# Designing a minibinder against a bacterial YhcG PDDEXK nuclease domain-containing protein

Target sequence: MDLLFFHRRLRCLVIVELKLGDFSYADAGQMHLYLNYARENWMYANENPPVGLILCNRKDEAIAHYALEGLPNKVMAAEYQMVLPDEKLLAAELERTRRTLEQRKLSGDDPNSINEHDPV

Starting binder: SEEERLERFARKLERLLGHPVEVVLEEEEDEEVVRLFLVIIVRDENGNIIKVRRIFILSVPKSEASENQ

Predicted starting complex, target first:
């Protein structure tokens, strides 16, 4: 179990597992067991059910579909190593990411950059 | 702490991807729901962002979400 946290606003446990290879049925089964244990032993009545995310090198869509669909727990799989996104999509994601990072890191709100008047 | 766990996870990804990595959580909300994303940011040696992976985790109706502290 590579990342475990409780999200205060959504009131749920989030489990993230990093798989060094390709996604498999065994990965889904292991995550399902983790989530069942968490639901029965760590979840309070006023919390939302735990969720799991498996980050893997590659994900066969048919395997992911049949391994994850219809399970009583919410488990997702995503690839961590991927083709670079389209330039337009990357620009939009960078802009959104920049705002998020600035919001979390700024202490004075002034631009500390040497860029004076460039719109971004 | 959550921050330490995210940092450690980022270091694991950094080893796998061969680039500096930052991992953050992002909330997005509208009038009805709050959504949570895991954001993986990959940078080059100069600090330029070269890849962003934004992974949806879940959404919760606002009626079931806690108010921000």
């Amino acid at each position: 179990m590579d990342l475990l946290f409780f999200h205060r606003r959504l009131r749920c446990l989030v489990i993230v597992e990093l798989k060094l290879g390709d996604f498999s049925y065994a990965d889904a089964g292991q995550m399902h067991l983790y989530l069942n244990y968490a639901r029965e032993n760590w979840m309070y009545a006023n919390e939302n059910p735990p969720v799991g995310l498996i980050l893997c090198n590659r994900k066969d869509e048919a395997i992911a579909h049949y391994a994850l669909e219809g399970l009583p727990n919410k488990v997702m799989a995503a690839e961590y190593q991927m083709v670079l996104p389209d330039e337009k999509l990357l620009a939009a994601e960078l802009e959104r990411t920049r705002r998020t990072l600035e919001q979390r890191k700024l202490s004075g709100d002034d631009p500390n950059s040497i860029n004076e008047h460039d719109p971004v | 702490s959550e921050e330490e766990r995210l940092e450690r996870f980022a270091r694991k990804l950094e080893r796998l991807l061969g680039h500096p990595v930052e991992v953050v959580l992002e909330e997005e909300e509208d009038e009805e729901v709050v959504r949570l994303f895991l954001v993986i940011i990959v940078r080059d040696e100069n600090g330029n962002i070269i890849k962003v992976r934004r992974i949806f985790i879940l959404s919760v109706p606002k009626s079931e979400a806690s108010e921000n502290q």

All structures and binding outcomes here are computed predictions, with no experiments behind them.

## The helix and the first two strands

Variant R5A was predicted to preserve affinity. Arg5, in the binder's helix, only grazed target Leu3 and Leu4, and alanine did the same, so the long side chain apparently added little. The starting design remained the template, the best design so far.

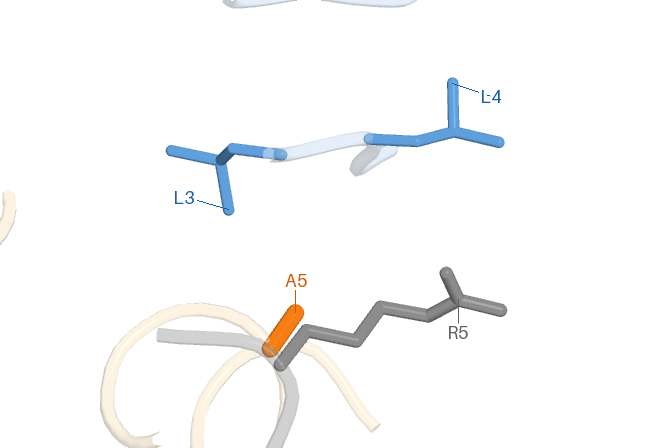
R5A beside target Leu3 and Leu4, with the old side chain gray, the new one orange and target residues blue. In every panel, a dashed line is a polar contact in that particular model; only those that persist from model to model count as bonds in the text.

Relative to the template, L36M seemed to strongly disfavor complex formation in the model. Leu36, on the binder's second strand, rested against target His7 and Leu10. Methionine kept both and reached target Phe5, but binder Ser66 lost its backbone hydrogen bond and packing with target Arg9. The longer, more flexible side chain may have disturbed the fit nearby.

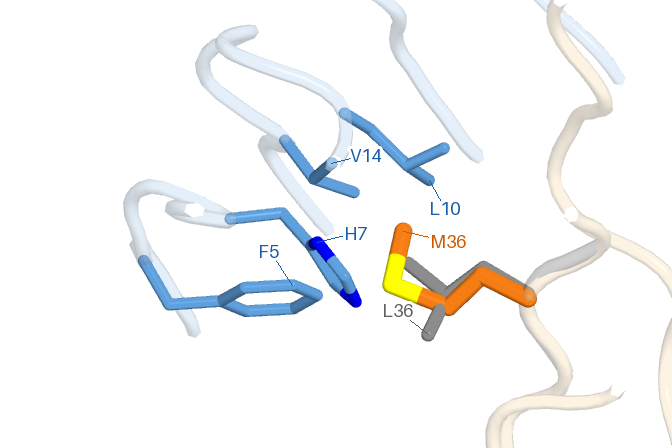
L36M with target Phe5, His7, Leu10 and Val14.

The binder with L25Q was predicted to underperform the template badly. Glutamine still lay against target Phe5, as leucine had from the first strand, while binder Ala65 lost touch with target Arg9. A polar amide is probably a poor cover for that aromatic ring.

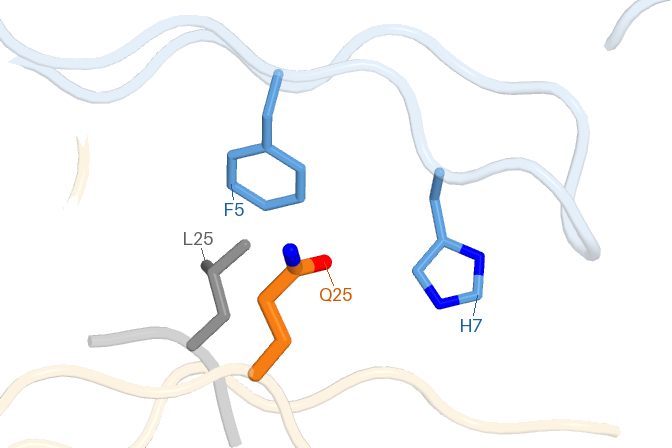
L25Q with target Phe5 and His7.

## The tail, third strand and helix

If I had to sum up the prediction for E64K in a word, it'd be neutral. Glu64, in the binder's tail, hydrogen-bonded to target Arg11 through the backbone. Lysine kept that bond and added one to target Asn48, and binder Glu27 gained packing with target Arg9. Backbone bonding may explain why reversing the charge mattered so little.

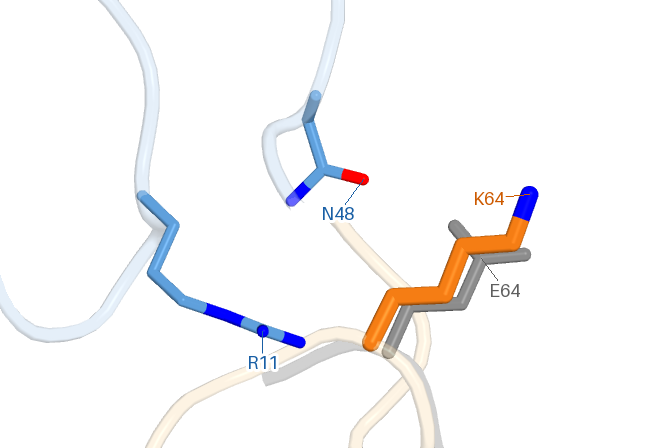
E64K with target Arg11 and Asn48.

The variant with R53W, R54Y and F56M, all on the third strand, was predicted to lower affinity sharply. Binder Arg53 had bonded to the backbone of target Glu79 and leaned on Met82. Binder Arg54 had sat near the like-charged target Arg96, and binder Phe56 had brushed target Met76. The new complex could not be modelled reliably, so no single substitution can be blamed.

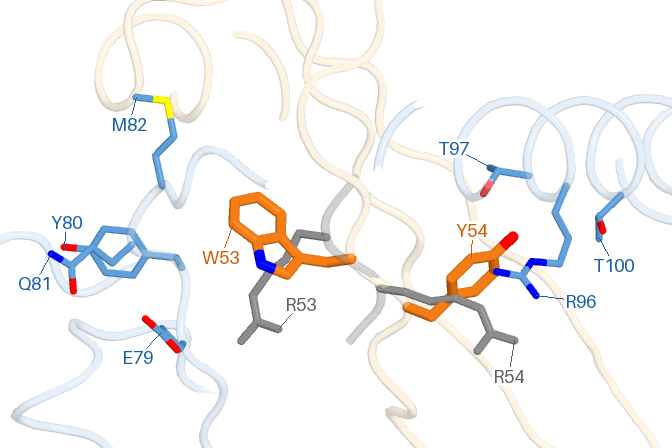
R53W and R54Y with target Glu79, Tyr80, Gln81, Met82, Arg96, Thr97 and Thr100.

Relative to the template, R5Y with L13A and K51L was computed to strongly disfavor binding, and it yielded no trustworthy placement. Binder Arg5 had been marginal, but Leu13 had covered target Leu18 and Tyr80, and binder Lys51 had touched target Leu84. Shrinking Leu13 could have left a hydrophobic gap, though it wasn't tested alone.

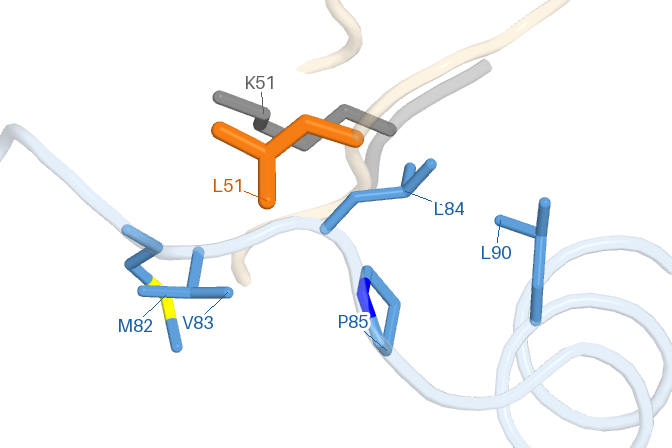
K51L with target Met82, Val83, Leu84, Pro85 and Leu90.

The binder with S66L was predicted to outbind the template. Ser66, in the tail, already shared a backbone-to-backbone hydrogen bond with target Arg9 and lay against Arg9 and Arg11. Leucine kept all this and added further backbone bonding to Arg9. Arginine has a long hydrocarbon stem, and leucine may have steadied the tail by resting on it. This became the template.

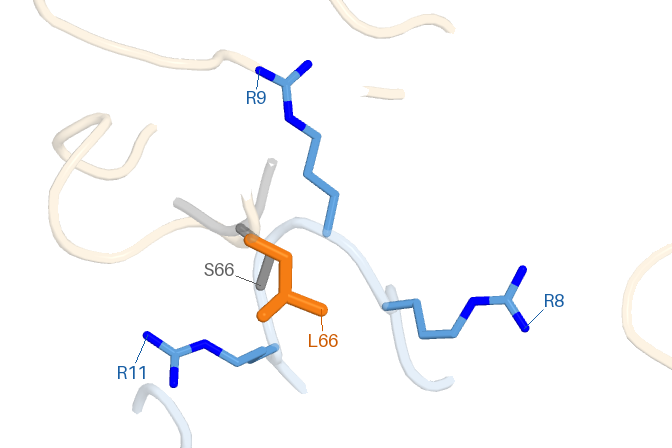
S66L with target Arg8, Arg9 and Arg11.

In a word, the prediction for E64N was neutral. Like lysine, asparagine kept the backbone bond to target Arg11 and added one to Asn48. The binder shifted, parting its Arg53 from target Glu79 and its Arg54 from the repelling target Arg96, so gains and losses may have cancelled.

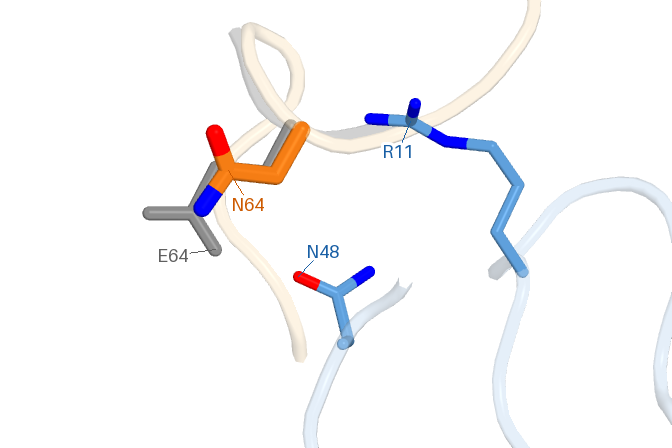
E64N with target Arg11 and Asn48.

The variant pairing R5Y with A65Q was predicted to lower affinity greatly. In this template, binder Arg5 bonded to the backbone of target Leu4, and binder Ala65 sat against target Arg9. No reliable arrangement emerged to show what replaced those contacts. Both variants carrying Tyr5 fared badly, but each had other substitutions.

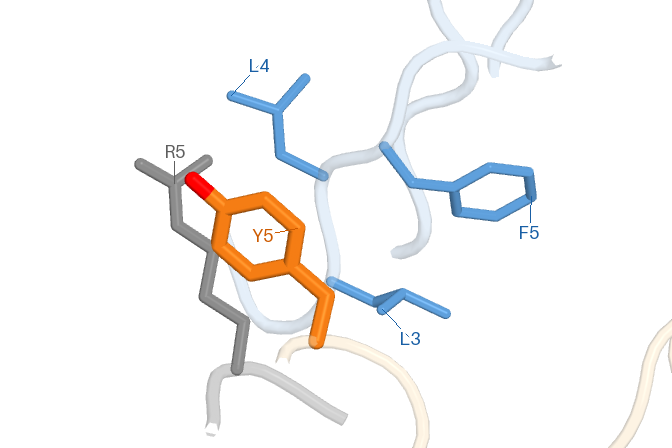
R5Y with target Leu3, Leu4 and Phe5.

## The strands and tail around the target's arginine loop

Relative to the template, E29R seemed to strongly disfavor the modelled complex. Glu29, on the binder's first strand, had formed a salt bridge with target Arg9, and arginine put a positive charge there instead. Binder Val34 also lost contact with Arg9, although Glu27 gained some. Turning attraction into repulsion is the likely cause.

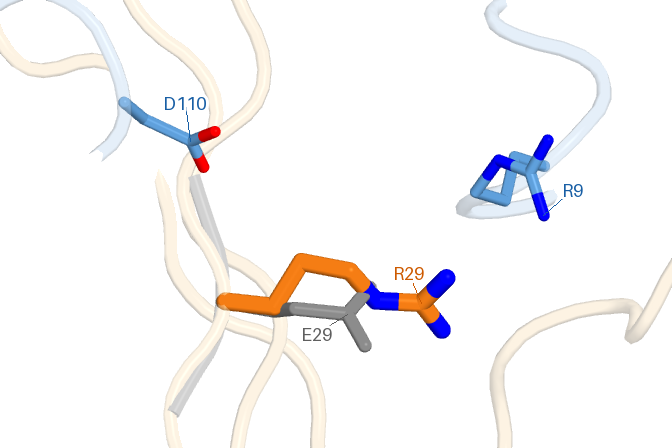
E29R with target Arg9 and Asp110.

The binder with R54H, I57L and E64S was predicted to underperform the template. His54 escaped the repulsion from target Arg96 but also lost the packing there. Position 57, on the third strand, traded target Val14 for Leu53, while binder Ser64 bonded through the backbone to target Arg11 and Asn48. Since position 64 had tolerated similar changes, I'd suspect the strand substitutions, without proof.

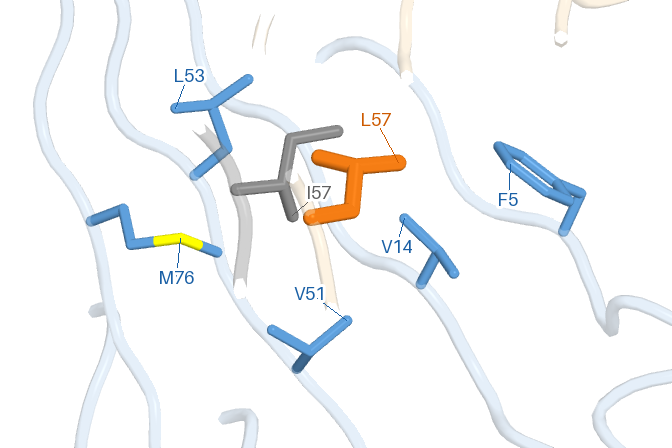
I57L with target Phe5, Val14, Val51, Leu53 and Met76.

If I had to sum up R53N with L58T in a word, it'd be better, as predicted. Binder residue 53 left target Glu79 and Met82 to lie against Tyr80. Leu58 had touched target Leu10, Cys12 and Val51, whereas threonine kept Val51 and hydrogen-bonded to target Lys74. Threonine suits a strand and can serve both nonpolar and polar neighbors.

The binder also shifted. Its Ile40 met target Tyr80, its Phe56 met target Met76, and its Arg54 moved away from target Arg96, though some packing was lost elsewhere. The credit can't be divided, and both substitutions entered the template.

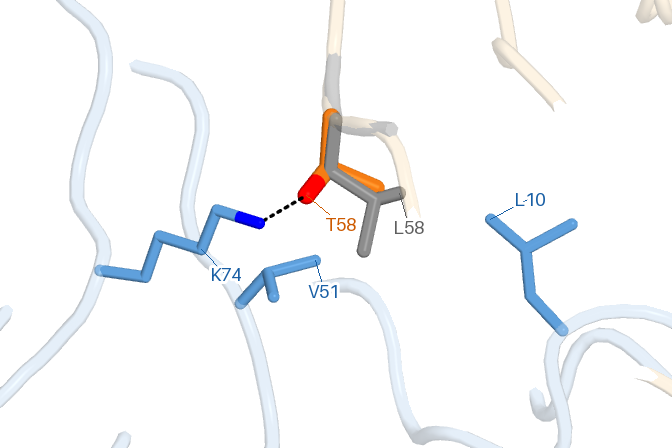
L58T with target Leu10, Val51 and Lys74.

The variant with V34P, N53D and E64T was predicted to lower affinity severely. Binder Asp53 stayed against target Tyr80, but Pro34 lost valine's contacts with target Arg9 and Leu10, and binder Thr64 lost the bonds to target Arg11 and Asn48. Binder Glu29's salt bridge went too. Proline lacks a backbone NH and may have distorted the second strand, although its effect wasn't isolated.

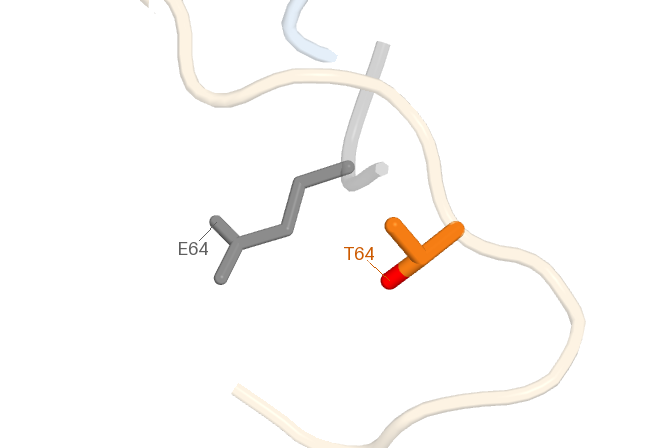
E64T, with no target residue close enough to be drawn.

Relative to the template, F56Y with T58Q and L66Q was computed to disfavor complex formation. Binder Tyr56 kept target Met76 and gained a hydrogen bond to Lys74. Binder Gln58 retained the bond to target Lys74 with broader packing, and binder Gln66 kept the backbone bonds to target Arg9. These local contacts don't explain the decline. However, the binder shifted, and its Ile40 and Asn53 both left target Tyr80, even as binder Leu16 regained it.

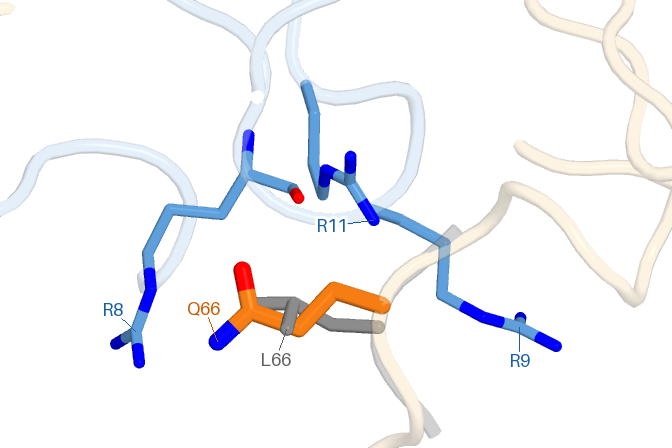
L66Q with target Arg8, Arg9 and Arg11.

The binder with E64G was predicted to underperform the template. The backbone bonds from position 64 to target Arg11 and Asn48 vanished, the binder moved, and its Ala65 and Leu66 lost their packing and hydrogen bonds, respectively, with target Arg9. Glycine's flexibility probably loosened the tail in a way that lysine and asparagine had not.

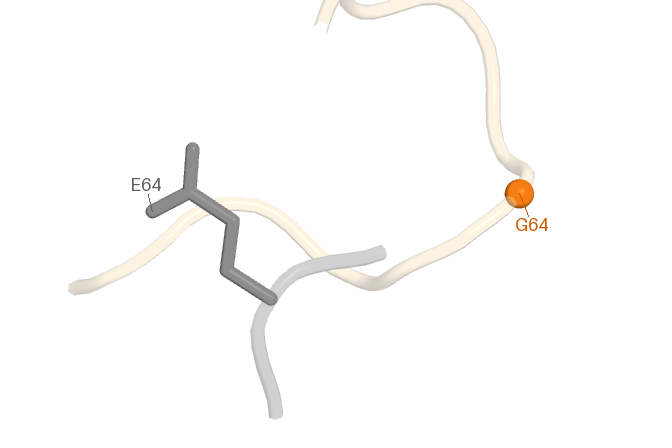
E64G, with no target residue close enough to be drawn.

## The hydrophobic face and the target's Tyr80 loop

My short verdict on the prediction for L13R with L25R would be much worse. These binder leucines had covered target Leu18 and Phe5, respectively, and with arginines the complex could not be placed with any certainty. Burying charge against nonpolar side chains is costly, which plausibly applied at either site.

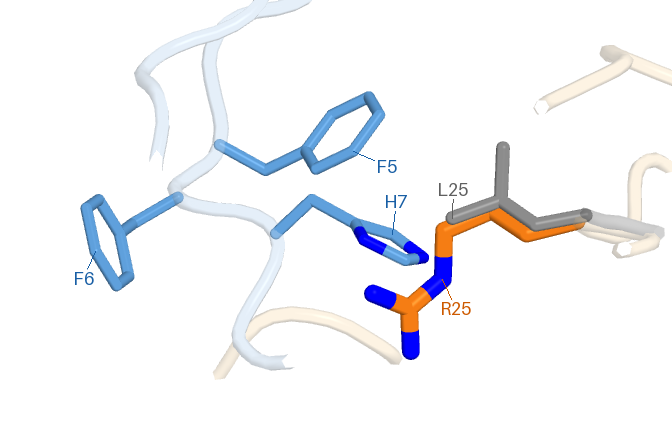
L25R, laid onto the template's pose, with target Phe5, Phe6 and His7.

The variant with R5A, H19A and K51R was predicted to enhance affinity. Binder Ala5 gave up the bond to target Leu4, and Ala19 just brushed target Leu84, where histidine had made no lasting contact. Lys51, on the third strand, had touched target Tyr80 and Leu84 and bonded to the Gln81 backbone.

Arginine left Leu84 but added hydrogen bonds to target Tyr80 and the Val83 backbone, plus a salt bridge with Glu87. Its broad guanidinium group can engage several partners at once, making it the likeliest contributor, though it wasn't isolated. All three substitutions were carried forward.

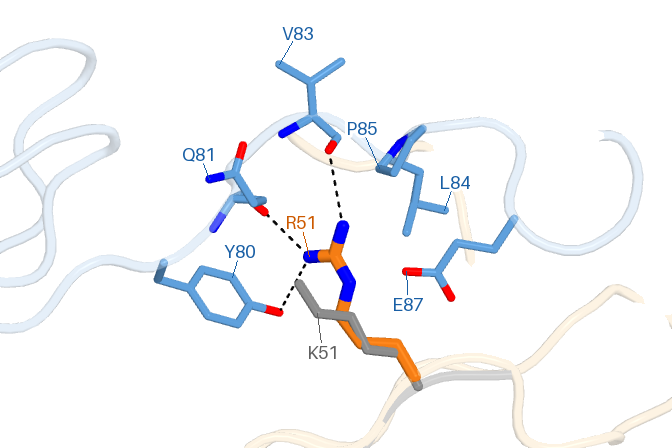
K51R with target Tyr80, Gln81, Val83, Leu84, Pro85 and Glu87.

Relative to the template, L25F with I50L and L66W seemed to disfavor the modelled complex. Binder Phe25 spread from target Phe5 to His7 and Val14, while position 50 remained marginal beside target Leu84. Binder Trp66 lost leucine's contact with target Arg8 and part of the backbone bonding to Arg9. A weaker hold at the tail may have outweighed the extra packing.

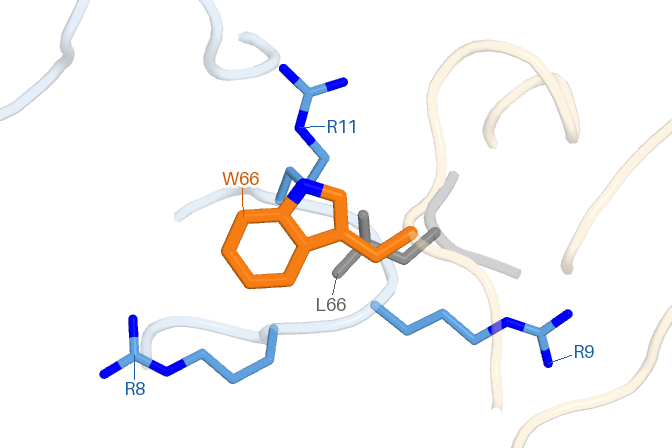
L66W with target Arg8, Arg9 and Arg11.

The binder with L13Y was predicted to underperform the template by a wide margin. Tyrosine kept target Leu18 and reached Tyr80, but binder Lys12, Leu17 and Ile40 lost their packing with target Leu18, Leu84 and Tyr80, respectively. Despite gains at binder Phe9 and Leu16, the larger ring probably crowded a site that fitted leucine.

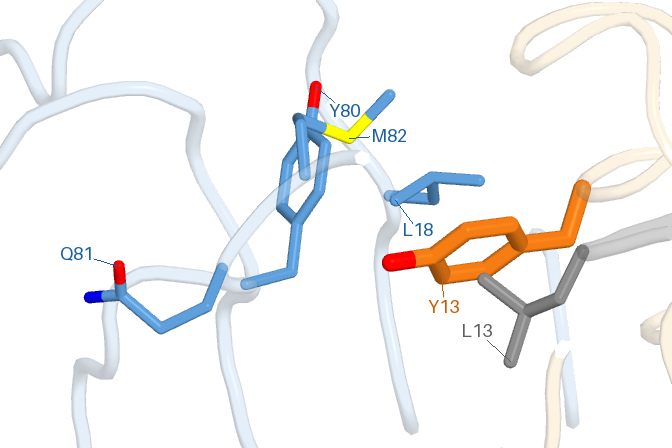
L13Y with target Leu18, Tyr80, Gln81 and Met82.

## What this target wants from a binder

The best design carried R5A, H19A, K51R, R53N, L58T and S66L. It was predicted to bind far better than the starting design, with a confidently modelled interface.

Final binder: SEEEALERFARKLERLLGAPVEVVLEEEEDEEVVRLFLVIIVRDENGNIIRVNRIFITSVPKSEALENQ

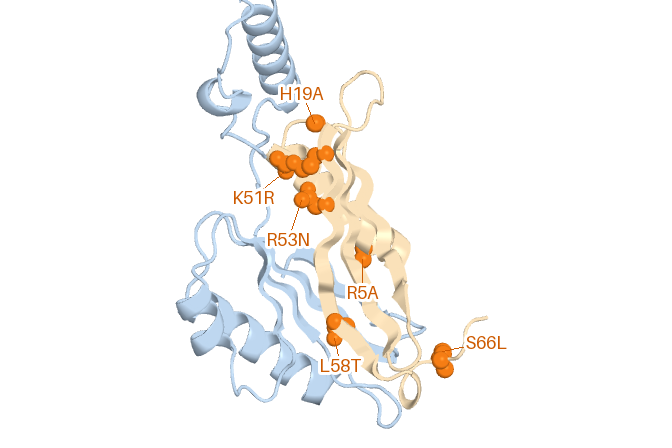
The whole final complex, target pale blue and binder pale orange, with side chains that differ from the start as orange spheres.

The predictions favor a closely fitted hydrophobic face. Binder Phe9 and Leu13 covered target Leu18, binder Leu25 covered target Phe5, and binder Val34 and Leu36 covered target Leu10. Leucine was preferred to every replacement tried at 13, 25 and 36, even when a larger residue made more contacts.

Around the target's arginine loop, they favor acidic binder residues at 27 and 29 to pair with target Arg9, leucine at 66, and a tail that keeps its backbone hydrogen bonds. Position 64 accepted glutamate, lysine or asparagine. On the third strand, they favor Arg51 reaching from target Tyr80 to Glu87, and the smaller polar pair Asn53 and Thr58, all of which arrived in combinations.

The predictions argue against positive charge at binder position 29, glycine at 64, and polar or bulky replacements for the leucines of the hydrophobic face. Proline at 34 and tyrosine at 5 also look risky, though neither was tested alone.